Researcher: The starting design is a 63-residue minibinder against a ubiquitin-like protease domain-containing protein from Trichonephila. How does it sit?

Target: MQMFTVLSQEKATSPYFQGVYSRDTLPSLQENMCAIVNSDDSSQPGTHWLALFVNDKRELEFYDSFGQPPVFYNISTTIYLDVLWNSKVFQSPTSNVCGQYCIYFLFKRCQGYSMHYILNQLYINDFQMYQFVKKRYGVRFVFRK

Starting binder: MALPEEIKEHLRRPIANMKEEDGIVRLTFTEEELELISQVSHEDLIEFMKQGLPAEERERARR

Co-folded model of the target and the binder:
């Protein structure tokens, strides 16, 4: 199954989740909306998955398991007065679990846990993210990187 | 395709004021700053903002 299917069917995320987009197709998100975006344009196969959540103060929360800012991926955020992103690197450069990190972030965030809380939990690593998605949604997710 | 010098001047404040706390970086624009930058191409703005990234982060990204 694709990330779209997981996040659309998951009760915690479905009220907020808008879809999975390439960099060039990402719509403007409003308060209490979230999405997944690929670092590539729609003309490319897609290399890295990123999560976006716009909170009830209309601040953009940009989540990257590699800890890079939106501008690194050429993703414009200039429709938001406030943009937050994680600087902490969670994912090993040799793993292919960026989608699992994004699903976990949105799963917790849409339940009302803050970005700060989620980023500072213990045991956030490649194995735990893989296991989270596998246990909750099955082993159908293989995200190429 | 450089940004107008006036726009660059207005962008220096928010870029210089980016702060990191507990693994979260925040970038904040005023409404006036956003109105000004909405008048320029996204490509030019992105390229200018990349110049504000620490050199270490730019090198890591190339790997």
């Amino acid at each position: 199954m694709q990330m779209f299917t997981v996040l659309s069917q998951e009760k915690a995320t479905s009220p907020y989740f808008q879809g999975v987009y390439s960099r060039d197709t990402l719509p403007s998100l409003q308060e209490n909306m979230c999405a997944i975006v690929n670092s590539d344009d729609s003309s490319q196969p897609g290399t890295h998955w990123l999560a976006l959540f716009v909170n009830d103060k209309r601040e953009l929360e940009f989540y990257d398991s590699f800890g890079q800012p939106p501008v690194f991926y050429n993703i414009s955020t200039t429709i938001y007065l406030d943009v937050l992103w994680n600087s902490k690197v969670f994912q090993s450069p040799t793993s292919n679990v960026c989608g699992q990190y994004c699903i976990y972030f949105l799963f917790k965030r849409c339940q009302g846990y803050s970005m700060h809380y989620i980023l500072n939990q213990l045991y956030i690593n490649d194995f735990q993210m893989y296991q989270f998605v596998k246990k909750r949604y099955g082993v159908r997710f293989v995200f190429r990187k | 395709m450089a940004l107008p010098e006036e726009i660059k001047e207005h962008l220096r404040r928010p870029i210089a004021n980016m702060k990191e706390e507990d693994g979260i970086v925040r970038l904040t624009f005023t409404e006036e700053e956003l109105e000004l930058i909405s008048q320029v191409s996204h490509e030019d703005l992105i390229e200018f903002m990349k110049q504000g990234l620490p050199a270490e982060e730019r090198e890591r990204a190339r790997r």

Modeller: Its second strand pairs with the target's strand around V83 and W85, while its helices cover the target's V71 to L81. All structures and outcomes here are computed, not measured.

Researcher: The first trial makes binder mutations E20S and V25I. E20 hydrogen-bonds to the target's S87, and V25 lies against W85.

Modeller: Predicted affinity stays about level, so the start remains the running best. S20 only grazes S87, while I25 keeps the strand pairing and reaches S87. A loss and a gain may cancel.

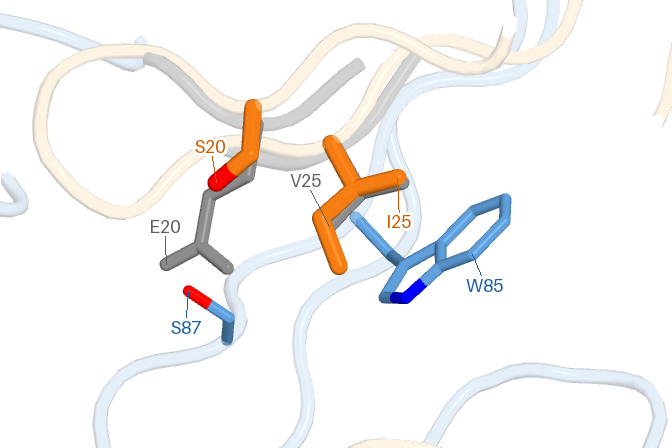
V25I and E20S beside target W85 and S87, with old side chains gray, new ones orange and target residues blue. These views use one predicted model apiece and draw its polar contacts as dashes; only those that persist from model to model count as bonds in the text.

Researcher: What about I24K with I37R? I24 nestles among the target's L84, M115, H116 and L119; I37 touches T78.

Modeller: Predicted affinity falls sharply, and no reliable placement emerges. Burying lysine in that largely hydrophobic patch is probably costly, though R37 could contribute.

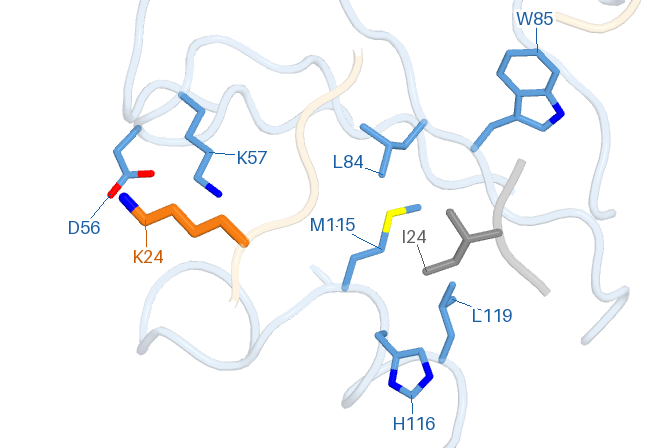
I24K overlaid on the earlier pose, near target L84, M115, H116 and L119.

Researcher: And L27D, F29R and M49W? L27 pairs with target V83 and touches W85, F29 pairs with L81, and M49 brushes V71.

Modeller: There is a large fall in predicted affinity, with the binding mode left uncertain. Charges replacing hydrophobic side chains may disrupt the paired segment, or tryptophan may crowd its neighbours.

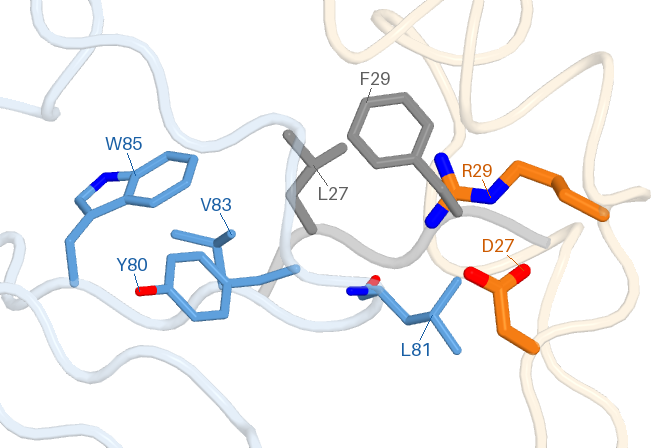
L27D and F29R overlaid on the earlier pose, near target L81, V83 and W85.

Researcher: Next come E33D and E47A, at helix positions with no lasting target contact.

Modeller: Predicted affinity rises, making this the running best. Neither new residue engages the target, but the binder's D22 backbone gains a hydrogen bond to N120, and its K50 meets F72. The effect seems indirect.

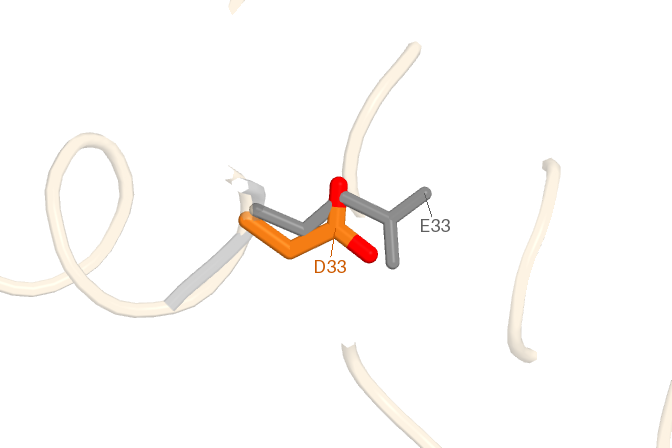
E33D, with no target residue close enough to draw.

Researcher: Then R26E and L34V? R26 forms salt bridges with target E59 and D82; L34 rests on T78, Y80 and L81.

Modeller: Predicted affinity falls. E26 faces those same acids, likely turning attraction into repulsion. V34 retains only L81, and the bond to N120 disappears, so the cause may be shared.

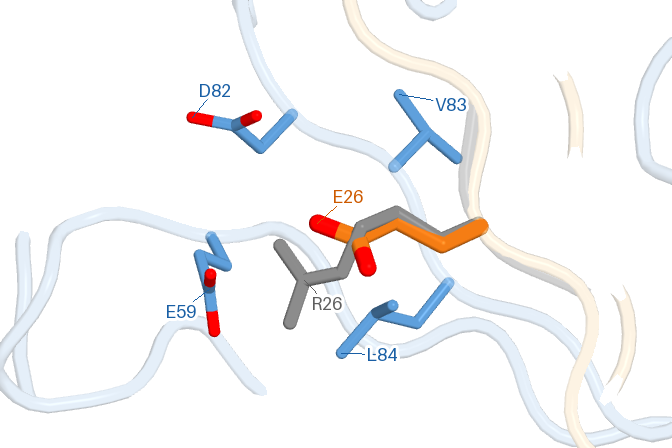
R26E near target E59, D82 and L84.

Researcher: How do G23S and L27A fare? G23 hydrogen-bonds through its backbone to target S87, and L27's side chain meets W85.

Modeller: Predicted affinity falls steeply, without a dependable pose. The loop may need glycine's flexibility, or alanine may leave W85 poorly covered.

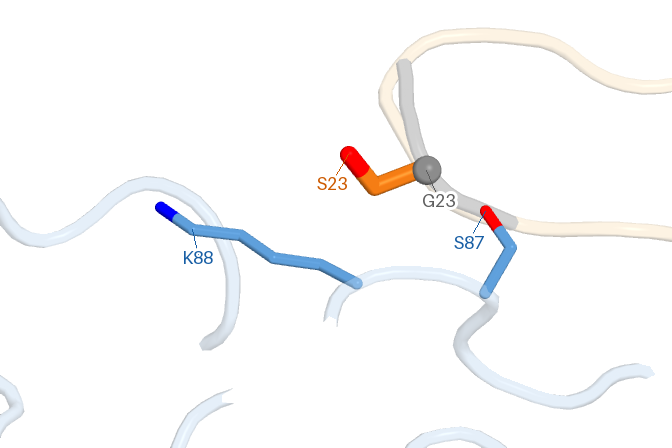
G23S overlaid on the earlier pose, beside target S87 and K88.

Researcher: Consider F29L and L34T. F29 bonds to the backbone of target L81, and L34 covers T78, Y80 and L81.

Modeller: This pair makes predicted affinity fall. L29 keeps the backbone bond and reaches T78, but T34 merely skims T78 and L81. The smaller side chains may fill this region less well.

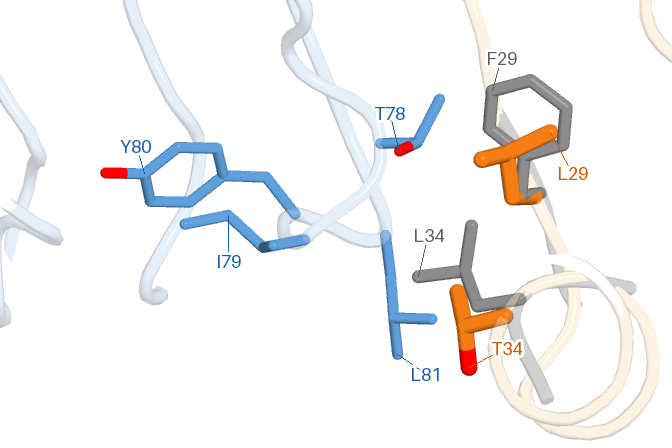
L34T and F29L beside target T78, Y80 and L81.

Researcher: What of T28S, L45V and A55R? T28 touches and hydrogen-bonds to target D82, L45 contacts T78, and A55 grazes P69.

Modeller: Predicted affinity rises, and these mutations join the running best. S28 keeps the hydrogen bond, V45 eases away from T78, and R55 makes no lasting contact. The binder's I46 gains S76 and its M49 gains V71, suggesting the helix settles differently, though no single mutation can be credited.

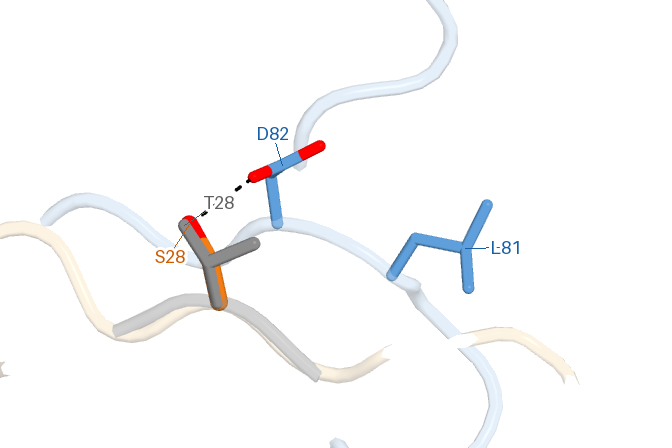
T28S beside target L81 and D82.

Researcher: Now I37M and L53V. I37 lies on target T78, while L53 has no steady partner in the running best.

Modeller: Predicted affinity falls. V53 reaches P69, V71 and W85, and M37 keeps T78, but the binder's L34 loses T78. Added contacts need not mean a better fit.

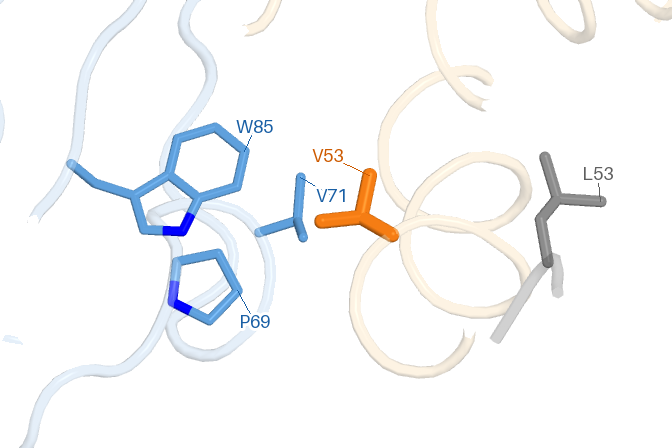
L53V near target P69, V71 and W85, with the old binder overlaid on the new pose.

Researcher: And V25T, L27M and F29V? These positions pair with target W85, V83 and L81, respectively.

Modeller: The result is a fall in predicted affinity. The backbone bonds survive and the binder's L34 gains I79, while its M49 loses V71. Perhaps polar threonine or flexible methionine suits W85's ring less well.

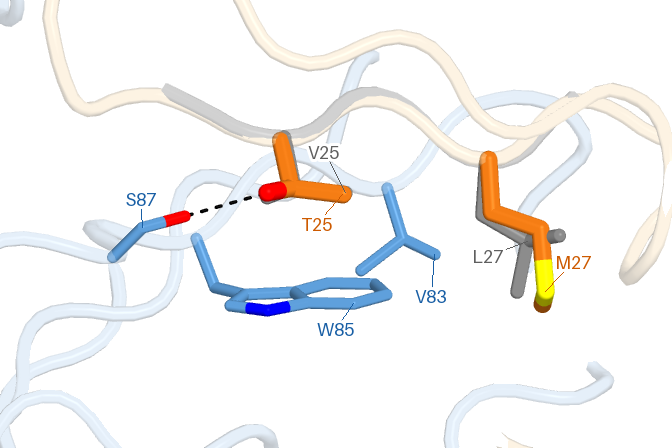
V25T and L27M beside target V83, W85 and S87.

Researcher: What happens with E31R and M49Q, where E31 touches target L81 and M49 touches V71?

Modeller: Predicted affinity is essentially unchanged, so the running best stands. Both contacts persist, and the binder's L53 meets F72. The new side chains' carbon stems can probably do the same job.

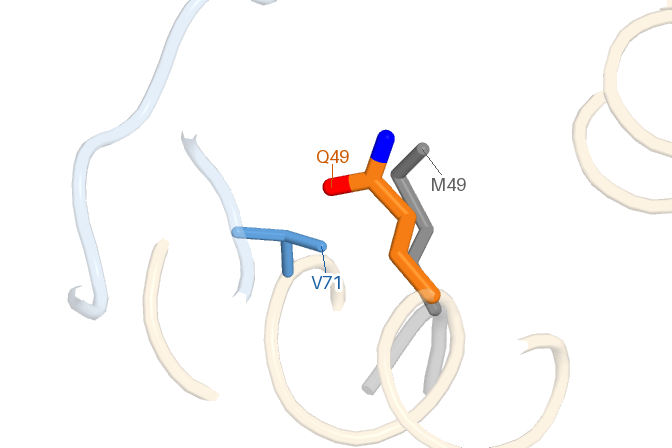
M49Q beside target V71.

Researcher: Take D22Q and K50Q. D22 hydrogen-bonds to target H116; K50 bonds to N74 and leans on F72.

Modeller: Predicted affinity holds about steady. Glutamine preserves both hydrogen bonds, and Q50 trades F72 for V71, bonding to its backbone. These charges appear dispensable.

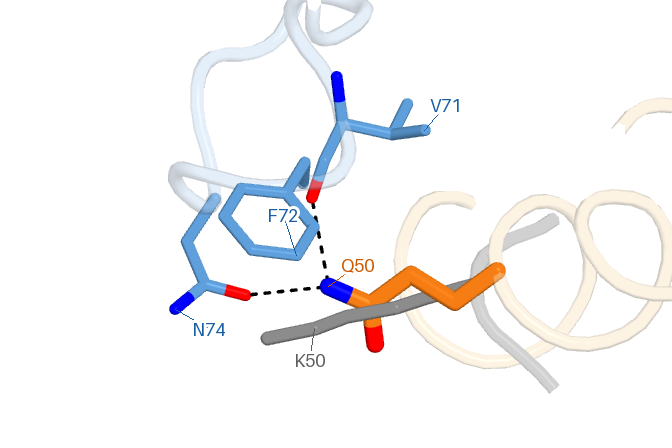
K50Q near target V71, F72 and N74.

Researcher: How about E20Q and D22H, whose original side chains bond to target S87 and H116?

Modeller: Little changes in predicted affinity. Q20 still bonds to S87. H22 rests against H116 without the hydrogen bond, while its backbone bonds to N120. Both sites seem tolerant of polar replacements.

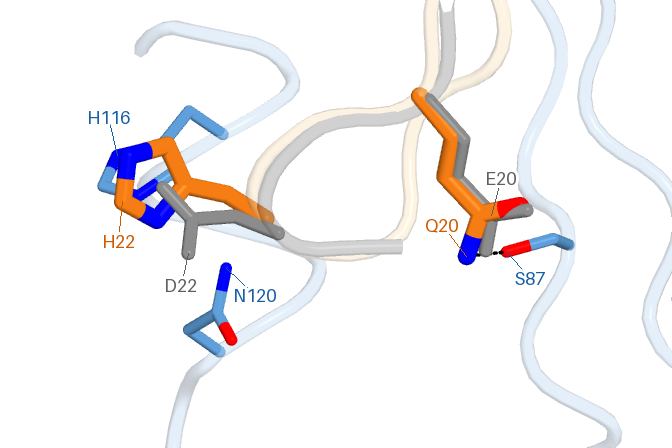
D22H and E20Q near target S87, H116 and N120.

Researcher: Next, E20I and I37M. E20 bonds to target S87, and I37 contacts T78.

Modeller: Here predicted affinity falls. I20 cannot make that bond. M37 keeps T78, and the binder's H42 and V45 gain it, but L34 loses it and M49 loses V71. Both trials containing I37M fall, making it a suspect, though it never appears alone.

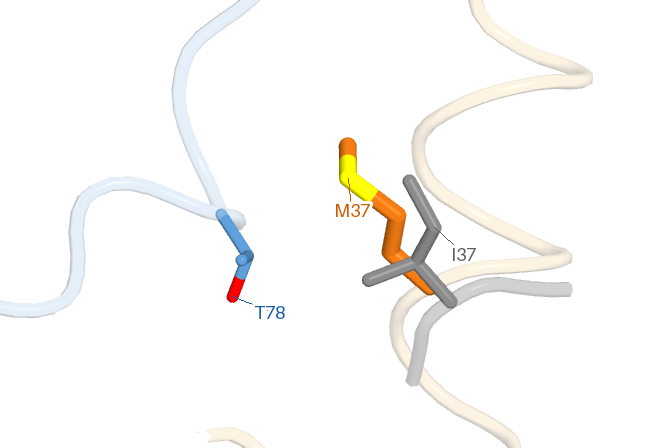
I37M beside target T78.

Researcher: And P14V with H42D? P14 has no regular target contact, and H42 hydrogen-bonds to S76.

Modeller: Predicted affinity hardly moves. D42 keeps the S76 bond, which may suffice. The binder's F29 gains L81, while L34 again loses T78 and M49 loses V71, so those losses alone cannot explain the earlier falls.

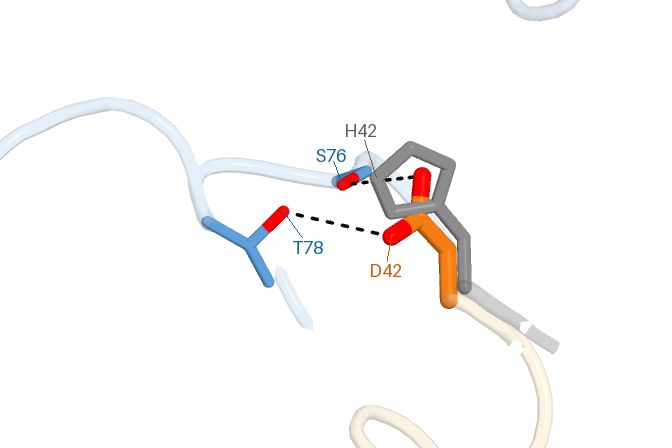
H42D near target S76 and T78.

Researcher: What about F29A, L34V and V45E? F29 pairs with target L81, L34 touches T78 and L81, and V45 skims T78.

Modeller: Predicted affinity falls. A29 keeps its backbone bond, V34 touches T78, I79 and L81, and E45 hydrogen-bonds to S76 and T78. These contacts don't explain it; shrinking positions 29 and 34 may loosen the binder's own core.

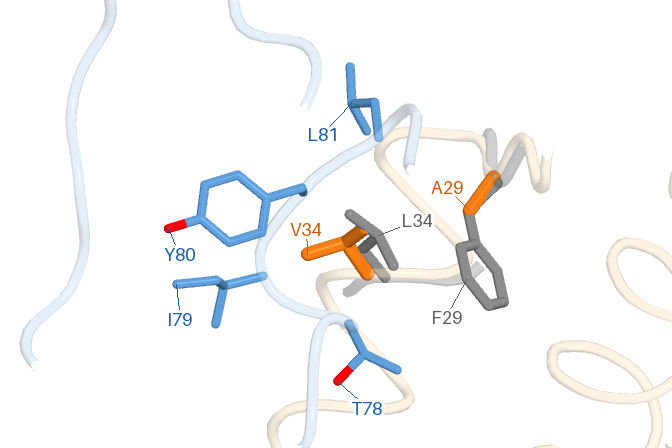
L34V and F29A near target T78, I79 and L81.

Researcher: Which design is best overall?

Modeller: The one carrying E33D, E47A, T28S, L45V and A55R. Its predicted affinity is far above the start's, with a confidently modelled interface.

Final binder: MALPEEIKEHLRRPIANMKEEDGIVRLSFTEEDLELISQVSHEDVIAFMKQGLPREERERARR

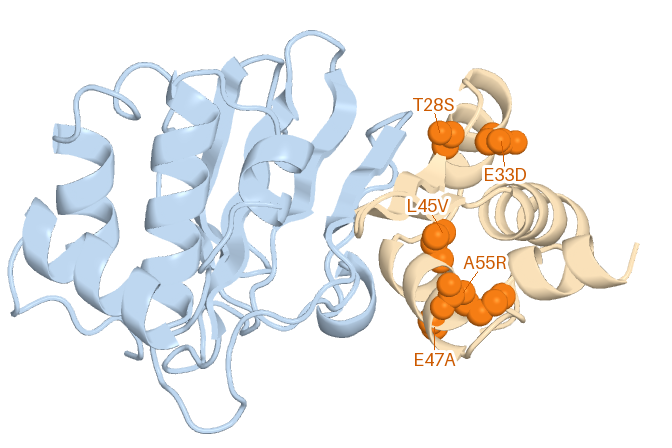
The final complex, target pale blue and binder pale orange, with side chains that differ from the start as orange spheres.

Researcher: So what does this target want?

Modeller: The predictions favor a binder segment paired along the target's L81 to S87. It has glycine at 23, hydrophobic I24 against L84, M115 and L119, valine or isoleucine at 25 and leucine at 27 against W85, and positive R26 facing E59 and D82. A small hydroxyl side chain at 28 suits D82. Keep bulky, hydrophobic F29, L34 and I37 by the T78 to L81 loop. Binder positions 20, 22, 31, 42, 49 and 50 accept the polar alternatives tried.

Avoid charges at 24 and 27, an acid at 26, and smaller residues at 27, 29 and 34. Because mutations come in groups, each preference is an inference.